Recognition of a tRNA methyltransferase by a helical minibinder

The target, tRNA (cytidine(34)-2'-O)-methyltransferase from a Paracoccaceae bacterium: MTRKLHLAAFQTDFAHNLGSMIRLCACFGVTLDIIEPCGFPLSQKSLKEAALDYSDQCEMILHSDWSEFKEYSKNRRLILLSTKAKRSLWDFNFNLNDTLIMGRETQGVPDYVLDQCDSAVTIPMPGGGRSLNVAISAGIAISEATRKLKFK

The starting binder, of 89 residues: MTREEDEREILEYLEYFEERFVGGSKKIVERARRKVEKGIERGESPSKLAKAVKFAVEEIAENAKRYALQARRLEEEIRENERERRRRR

Computed backbone of the complex, before any changes:
Amino acid sequence: MTRKLHLAAFQTDFAHNLGSMIRLCACFGVTLDIIEPCGFPLSQKSLKEAALDYSDQCEMILHSDWSEFKEYSKNRRLILLSTKAKRSLWDFNFNLNDTLIMGRETQGVPDYVLDQCDSAVTIPMPGGGRSLNVAISAGIAISEATRKLKFK
Amino acid sequence: MTREEDEREILEYLEYFEERFVGGSKKIVERARRKVEKGIERGESPSKLAKAVKFAVEEIAENAKRYALQARRLEEEIRENERERRRRR
């Protein structure tokens, strides 16, 4: 029996990006860990507004803070997606109990989060840009991880 | 948005902050205390125990910045609602 890939959204600034990640996870069959506090109060109403019909299709776990998420994830490998990482997403070998962590839209993650992640990967950007929308980056990373793990 | 709806939302934010910011910060310290106590029993180095405290306090400080951001956005939302009510009269 294989374990399920997780996506973690760290303190997302804008509801529409969280909604996009909810849709992504629903479509890929990936569990979404939402790590508060976001840039907006998180409620069932705000989740439905952000994700429309997909809020009921995504397995979501709400964590009040990083410490709560870290305890929940103690037996999982934590992989940060960061423009500052040196290891390419394309070269990374994923495991079935991996959690891919997306940082905040412009500020990424604070150092205490980075220090508690097991690895970090970057999306190579040969066109010269240094960052992508967080939900687009999540899509690229989840698609690559799923492809390498051969999940549907 | 009516004035009464705005007032209700503002009060809901205060309840949210009390529970999540104030109560949440207390819980973070409580978790750190338990981690430190277990570390002492296991003979972990004092520097490792101090790092756990540092992480807890850094988390609380960062969370405070997030709640401040939410409060600033609430104020702007309320100002926009007030402007919109004036434009619709």

The site on the target combined a loop surface (Gln11, Asp13, Phe14, Glu36 through Pro41, Asp65, Arg104 and Pro110) with two helical patches (Trp66 through Glu68, and Tyr112, Asp115 and Gln116). The binder laid its second helix across this site, with its first helix alongside. Nothing was tested at the bench, so all structures and changes in binding are a model's predictions. Each candidate carried mutations in the binder and was compared with the parent sequence, the best design up to that point.

1. The first candidate combined Tyr13→Phe, in the first helix, with Phe55→Tyr, in the second. Tyr13 had rested on the target's Pro41, and Phe55 on its Tyr112, Asp115 and Gln116. The pair was predicted to improve binding and became the parent sequence. Tyr55 kept the same partners, while Phe13 made no lasting contact and the binder's Arg73 left the target's Phe14. A hydroxyl-bearing ring may suit the partly polar patch at Asp115 and Gln116, but neither mutation was tried alone.

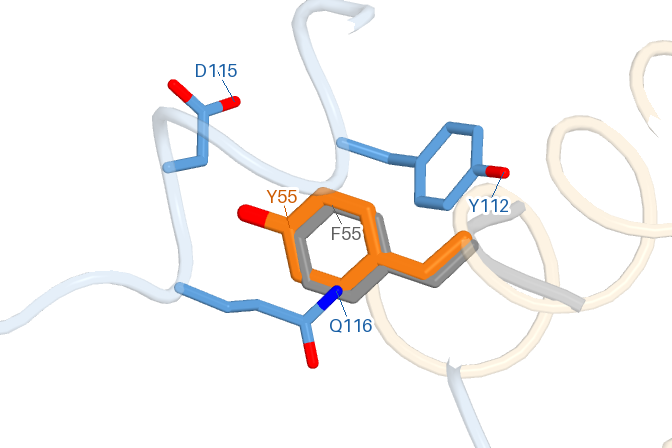
Phe55→Tyr beside Tyr112, Asp115 and Gln116, with the old side chain in gray, the new one in orange and target residues in blue. The close-ups each come from a single predicted structure, whose polar contacts are dashed; the text follows the consensus of the predictions, so the two can differ.

2. Glu59→Trp and Glu62→Ile altered the middle of the second helix. Glu59 had lain against the target's Trp66, Ser67 and Tyr112, hydrogen-bonding to Ser67 and to the backbone of Trp66 and Ser67. Glu62 had formed a salt bridge with the target's Arg104 and touched Pro110 and Tyr112. This candidate scored far below the parent sequence and was discarded. Trp59 still touched Ser67 and Tyr112, and Ile62 only Tyr112, while the binder's Tyr55 lost its partners. The hydrophobic replacements probably could not compensate for the missing polar bonds.

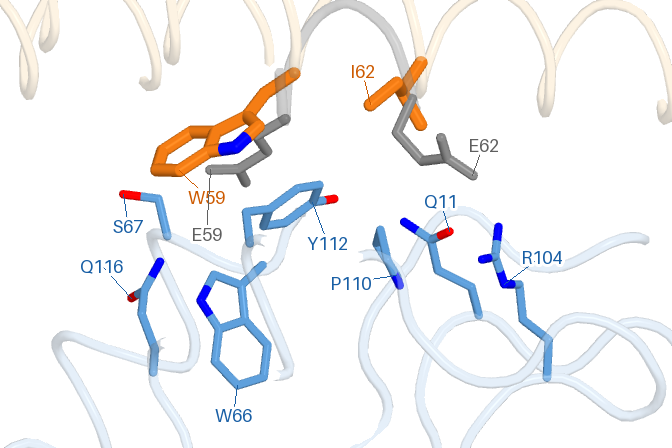
Glu59→Trp and Glu62→Ile with target residues including Trp66, Ser67, Arg104 and Tyr112.

3. Arg31→Trp, in the first helix, was paired with Glu58→Val, in the second. In the parent sequence, Arg31 touched the target's Ser67 and Glu71, and Glu58 its Tyr112. The candidate was predicted to bind much more weakly and was dropped. The binder shifted, bringing Trp31 against the target's Asp111, Tyr112 and Asp115 and leaving Val58 without a partner. The first helix gave up its contacts with the target's Glu36, Pro41 and Asp65, and those it gained apparently made a poorer fit.

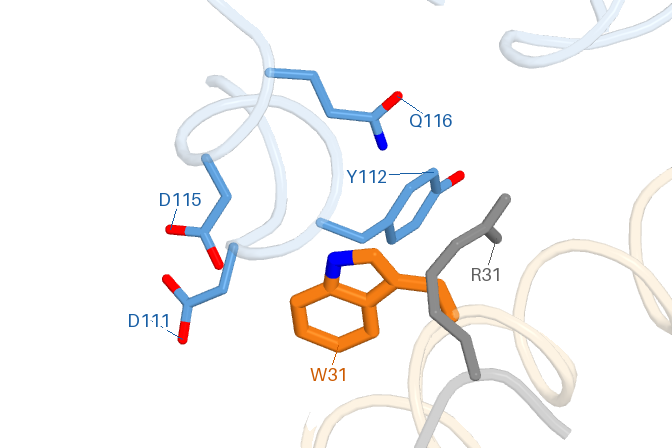
Arg31→Trp near the target's Asp111, Tyr112, Asp115 and Gln116, with the old binder laid onto the new pose.

4. Lys38→Glu reversed a charge in the first helix, at a residue with no regular partner on the target. Predicted binding was essentially unchanged, and the parent sequence stayed. Glu38 was likewise out of contact, which probably made its charge unimportant, although a hydrogen bond from the binder's Glu59 to the target's Ser67 disappeared.

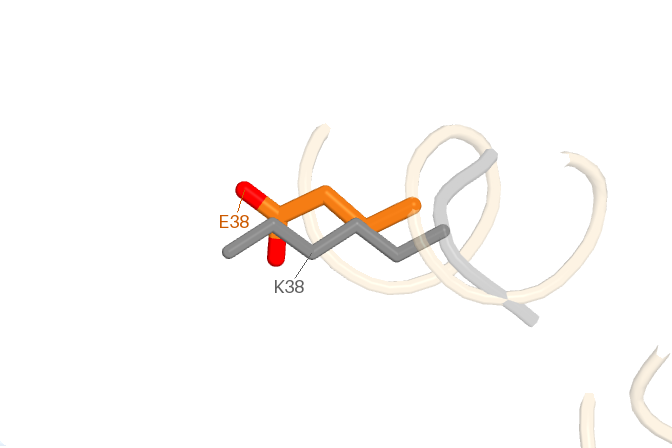
Lys38→Glu, with no target residue near enough to be drawn.

5. Glu59→Leu replaced the carboxylate that bonded to the target's Trp66 and Ser67 and sat close to the like charge of its Asp65. This mutation was predicted to diminish binding sharply and was not kept. Leu59 touched Asp65 and Tyr112 but made no hydrogen bonds. The binder's Tyr55 also lost the target's Asp115 and Gln116, and its Glu62 lost the salt bridge to Arg104. Backbone NH groups at the start of a helix often welcome a carboxylate, and such bonds seem to have outweighed any repulsion from Asp65.

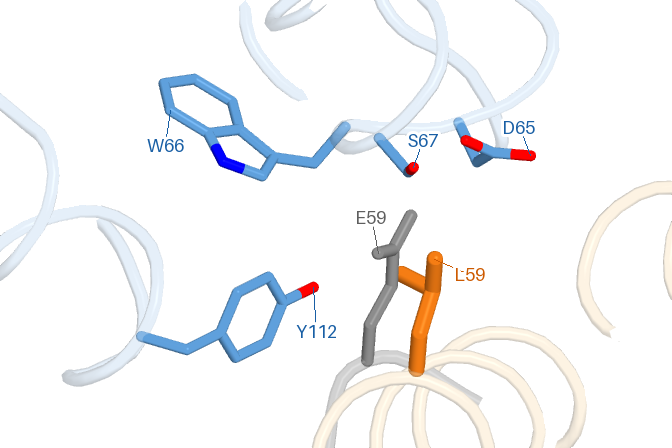
Leu59 in place of Glu59, beside the target's Asp65, Trp66, Ser67 and Tyr112.

6. Arg66→Met changed a second-helix residue facing the target's loops. The arginine had hydrogen-bonded to the backbone of Gln11 and Pro37 and paired with Asp13, while lying near the positive Arg104. The candidate scored above the parent sequence and replaced it. Met66 nestled among the target's Gln11, Pro37, Cys38 and Arg104, and the binder's Arg73 regained the target's Phe14. A flexible, neutral side chain probably filled this space without charge repulsion, more than repaying the lost polar bonds.

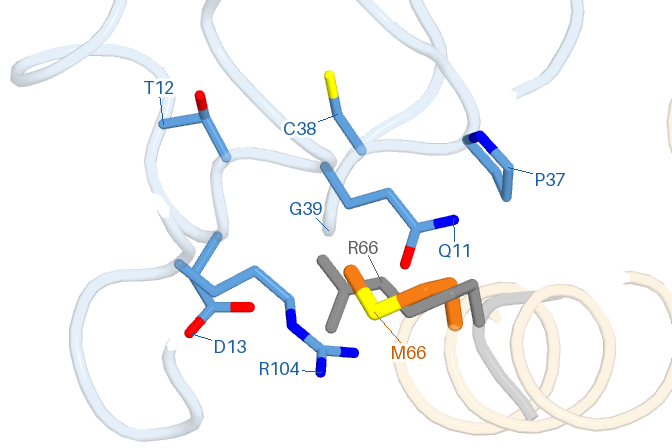
Arg66→Met among target residues including Gln11, Asp13, Pro37, Cys38 and Arg104.

7. Arg31→Asn came with Tyr67→Trp, in the second helix. Arg31 now formed a salt bridge with the target's Asp65 and touched its Ser67, while Tyr67 lay on its Pro37. Together the mutations were predicted to impair binding, and they were set aside. Trp67 stayed on Pro37, but Asn31 no longer reached the target. The loss of the long, positive side chain may have been the cost, despite new hydrogen bonds from the binder's Tyr16 to the target's Glu36 and Leu42 backbone. The tryptophan could also have contributed.

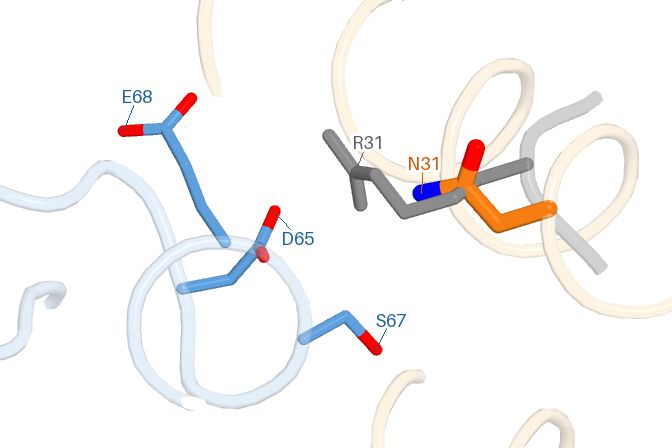
Arg31→Asn near the target's Asp65, Ser67 and Glu68.

8. Tyr55→Asp put a short acid in place of the ring that covered the target's Tyr112, Asp115 and Gln116. The candidate was predicted to bind more weakly, so the tyrosine was retained. Asp55 only grazed Tyr112, and the binder's Glu59 no longer lay snugly against the target's Trp66. Aspartate probably covered too little of the patch, and its charge was ill suited to the neighborhood of Asp115.

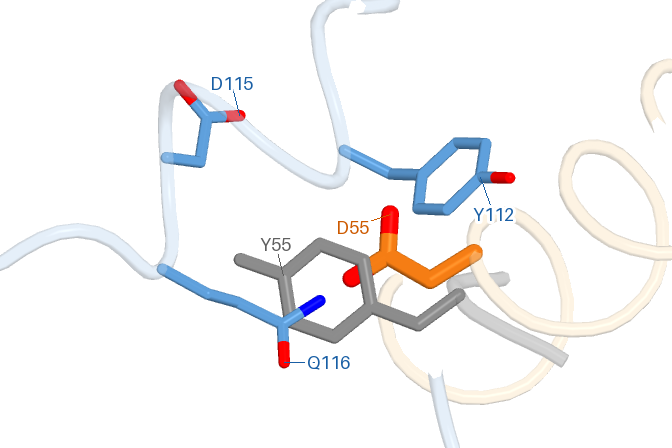
Tyr55→Asp at the target's Tyr112, Asp115 and Gln116.

9. Glu59→Ala was combined with Arg73→Glu, farther along the second helix. Glu59 had bonded to the target's Trp66 and Ser67, while Arg73 had bonded to the backbone of its Asp13 and Gly39 and touched Phe14. The result scored below the parent sequence and was rejected. Ala59 touched only Tyr112, and Glu73 had no persistent contact. Alanine has no side-chain hydrogen bonds to offer, and glutamate cannot donate them to backbone carbonyls, so either change could have been costly.

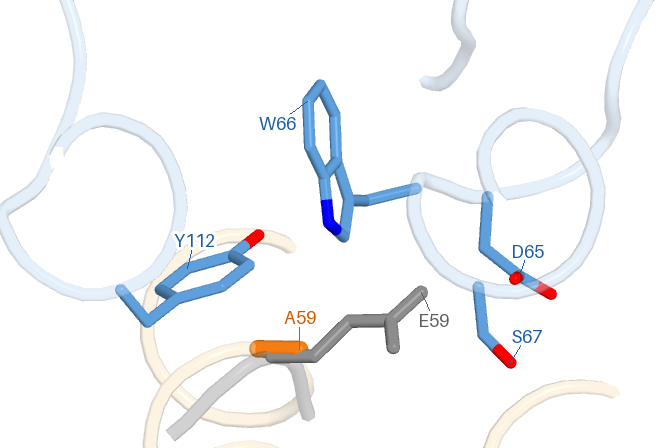
Glu59→Ala with the target's Asp65, Trp66, Ser67 and Tyr112.

10. Tyr16→Trp enlarged a first-helix ring that rested on the target's Pro41. This candidate scored about level with the parent sequence and was not adopted. Trp16 kept Pro41 and also reached the target's Leu42. Either ring apparently served against the proline, and the extra contact brought no evident benefit.

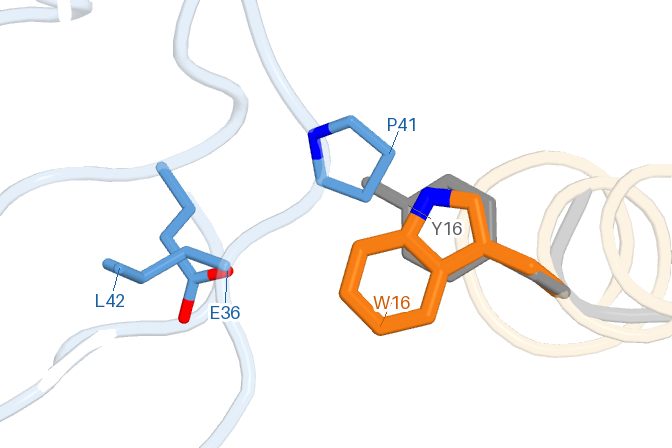
Tyr16→Trp beside the target's Glu36, Pro41 and Leu42.

11. Arg20→Lys and Ile28→Leu were conservative exchanges in the first helix, where Arg20 had formed a salt bridge with the target's Glu36 and Ile28 had touched its Asp65. They were predicted to leave binding much as it was, and the parent sequence stood. Lys20 and Leu28 reproduced those interactions, suggesting that charge and hydrophobic bulk mattered more here than exact shape.

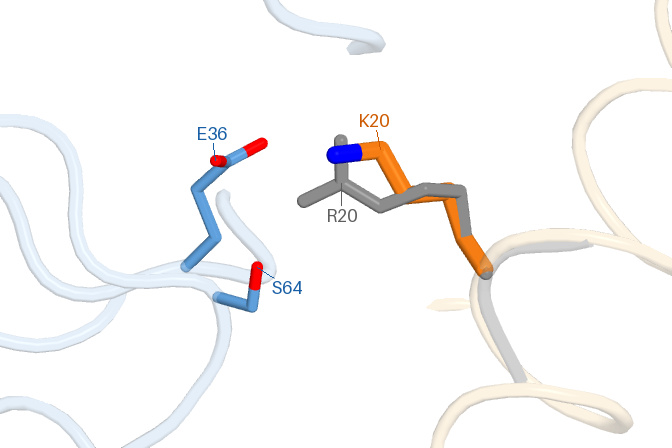
Arg20→Lys near the target's Glu36 and Ser64.

12. Lys54→Arg and Glu62→Asn both fell in the second helix. Lys54 had no settled contact, whereas Glu62 paired with the target's Arg104 and lay against its Pro110 and Tyr112. The combination was predicted to boost binding and became the new parent sequence. Arg54 merely brushed the target's Asp115. Asn62 remained against Pro110 and Tyr112 and hydrogen-bonded to the target's Gln11, Arg104 and Tyr112. An amide can both donate and accept hydrogen bonds, which plausibly suited these mixed partners, though its effect was not separated from that of Arg54.

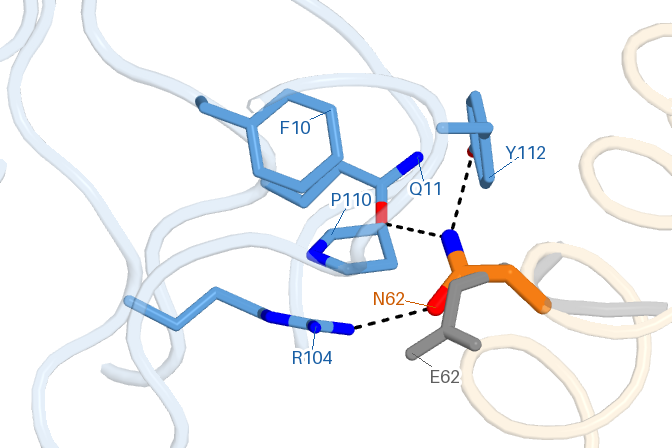
Glu62→Asn among the target's Phe10, Gln11, Arg104, Pro110 and Tyr112.

13. Arg54→Ala and Tyr55→Glu changed neighboring residues, one at the fringe of the target's Asp115 and the other spanning its Tyr112, Asp115 and Gln116. The pair was predicted to diminish binding and was abandoned. Ala54 was out of contact, and Glu55 kept Tyr112 and Gln116 but not Asp115. As in candidate 8, an acid seemed a poor substitute for the ring, and removing the adjacent positive charge may have added to the penalty.

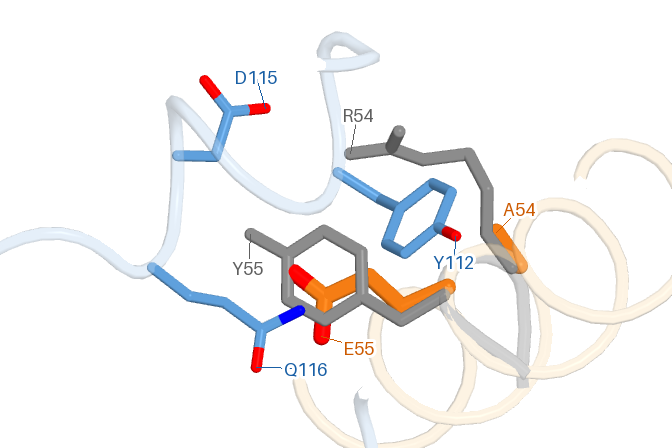
Arg54→Ala and Tyr55→Glu facing the target's Tyr112, Asp115 and Gln116.

14. Glu59→Arg reversed the charge of the residue that bonded to the target's Trp66 and Ser67, close to its acidic Asp65. The candidate fell far below the parent sequence in score and went no further. Arg59 formed no salt bridge with Asp65 and touched only Tyr112, while the binder's Ile28 and Arg31 lost their target contacts. Like tryptophan, leucine and alanine, arginine could not act as a side-chain hydrogen-bond acceptor, the likely requirement here.

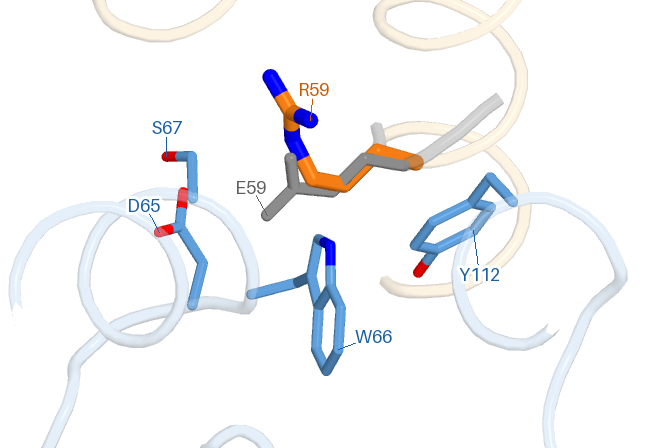
Arg59 in place of Glu59, near the target's Asp65, Trp66, Ser67 and Tyr112.

15. Ala61→Gly removed a methyl group from a second-helix position that did not engage the target. No appreciable change in binding was predicted, and the alanine was kept. Gly61 also made no contact, though the neighboring Asn62 slipped off the target's Pro110. Glycine tends to destabilize helices, but no such cost was apparent.

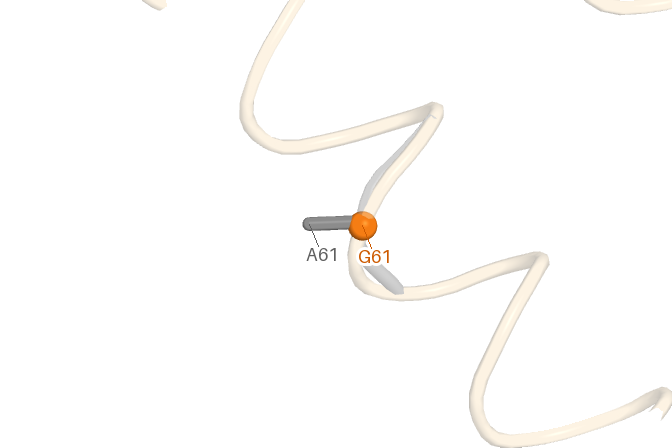
Ala61→Gly, with no target residue within drawing range.

16. Arg31→Lys was joined with Tyr67→Leu. Arg31 had touched the target's Ser67, and Tyr67 its Pro37. This candidate was predicted to bind more weakly and did not displace the parent sequence. Lys31 made only glancing contact with the target's Ser67 and Glu68, Leu67 remained on Pro37, and the binder's Tyr16 lost the target's Pro41. Keeping a positive charge at position 31 was thus not enough to preserve predicted binding. As in candidate 7, both positions changed, so the cause remained unresolved.

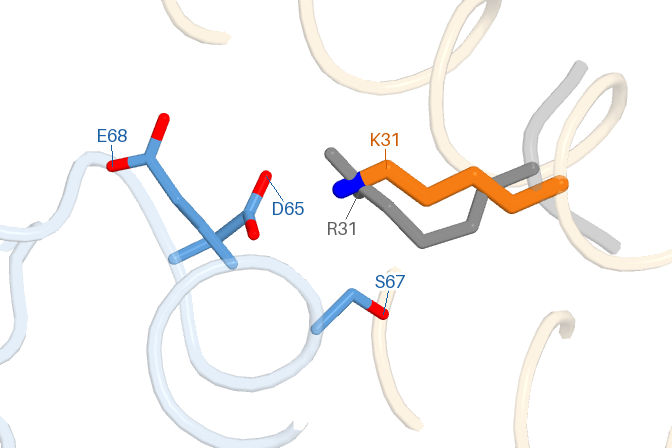
Arg31→Lys beside the target's Asp65, Ser67 and Glu68.

The best design overall was candidate 12, which carried Tyr13→Phe, Phe55→Tyr, Arg66→Met, Lys54→Arg and Glu62→Asn. It scored far above the starting binder, and its interface was predicted with confidence.

Final sequence: MTREEDEREILEFLEYFEERFVGGSKKIVERARRKVEKGIERGESPSKLAKAVRYAVEEIANNAKMYALQARRLEEEIRENERERRRRR

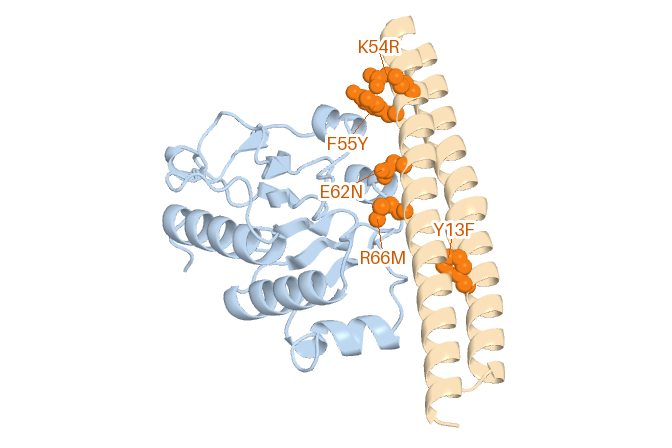
The whole final complex, with the target in pale blue, the binder in pale orange and the side chains that differ from the start as orange spheres.

The predictions favored an interface carried mainly by the binder's second helix. The clearest preference was for glutamate at position 59, bonded to the target's Trp66 and Ser67 despite the nearby Asp65. Position 55 was best served by an aromatic ring over the target's Tyr112, Asp115 and Gln116. Position 66 favored neutral methionine over arginine beside the target's Pro37, Cys38 and Arg104, the only gain traced to a single mutation. Asparagine at 62, introduced with arginine at 54, suited the target's Gln11, Arg104 and Tyr112. The binder's Asn63 and Gln70 also bonded to the target's loops but were never varied.

In the first helix, the predictions accepted tyrosine or tryptophan at 16 against the target's Pro41, arginine or lysine at 20 opposite its Glu36, and isoleucine or leucine at 28 beside its Asp65. They supported keeping the binder's Arg31, Glu58, Tyr67 and Arg73, though these were changed only in pairs. Mutations away from the interface, at 38 and 61, made little difference. What the predictions disfavored most clearly was an acid at 55 and, above all, a hydrophobic or positive side chain at 59.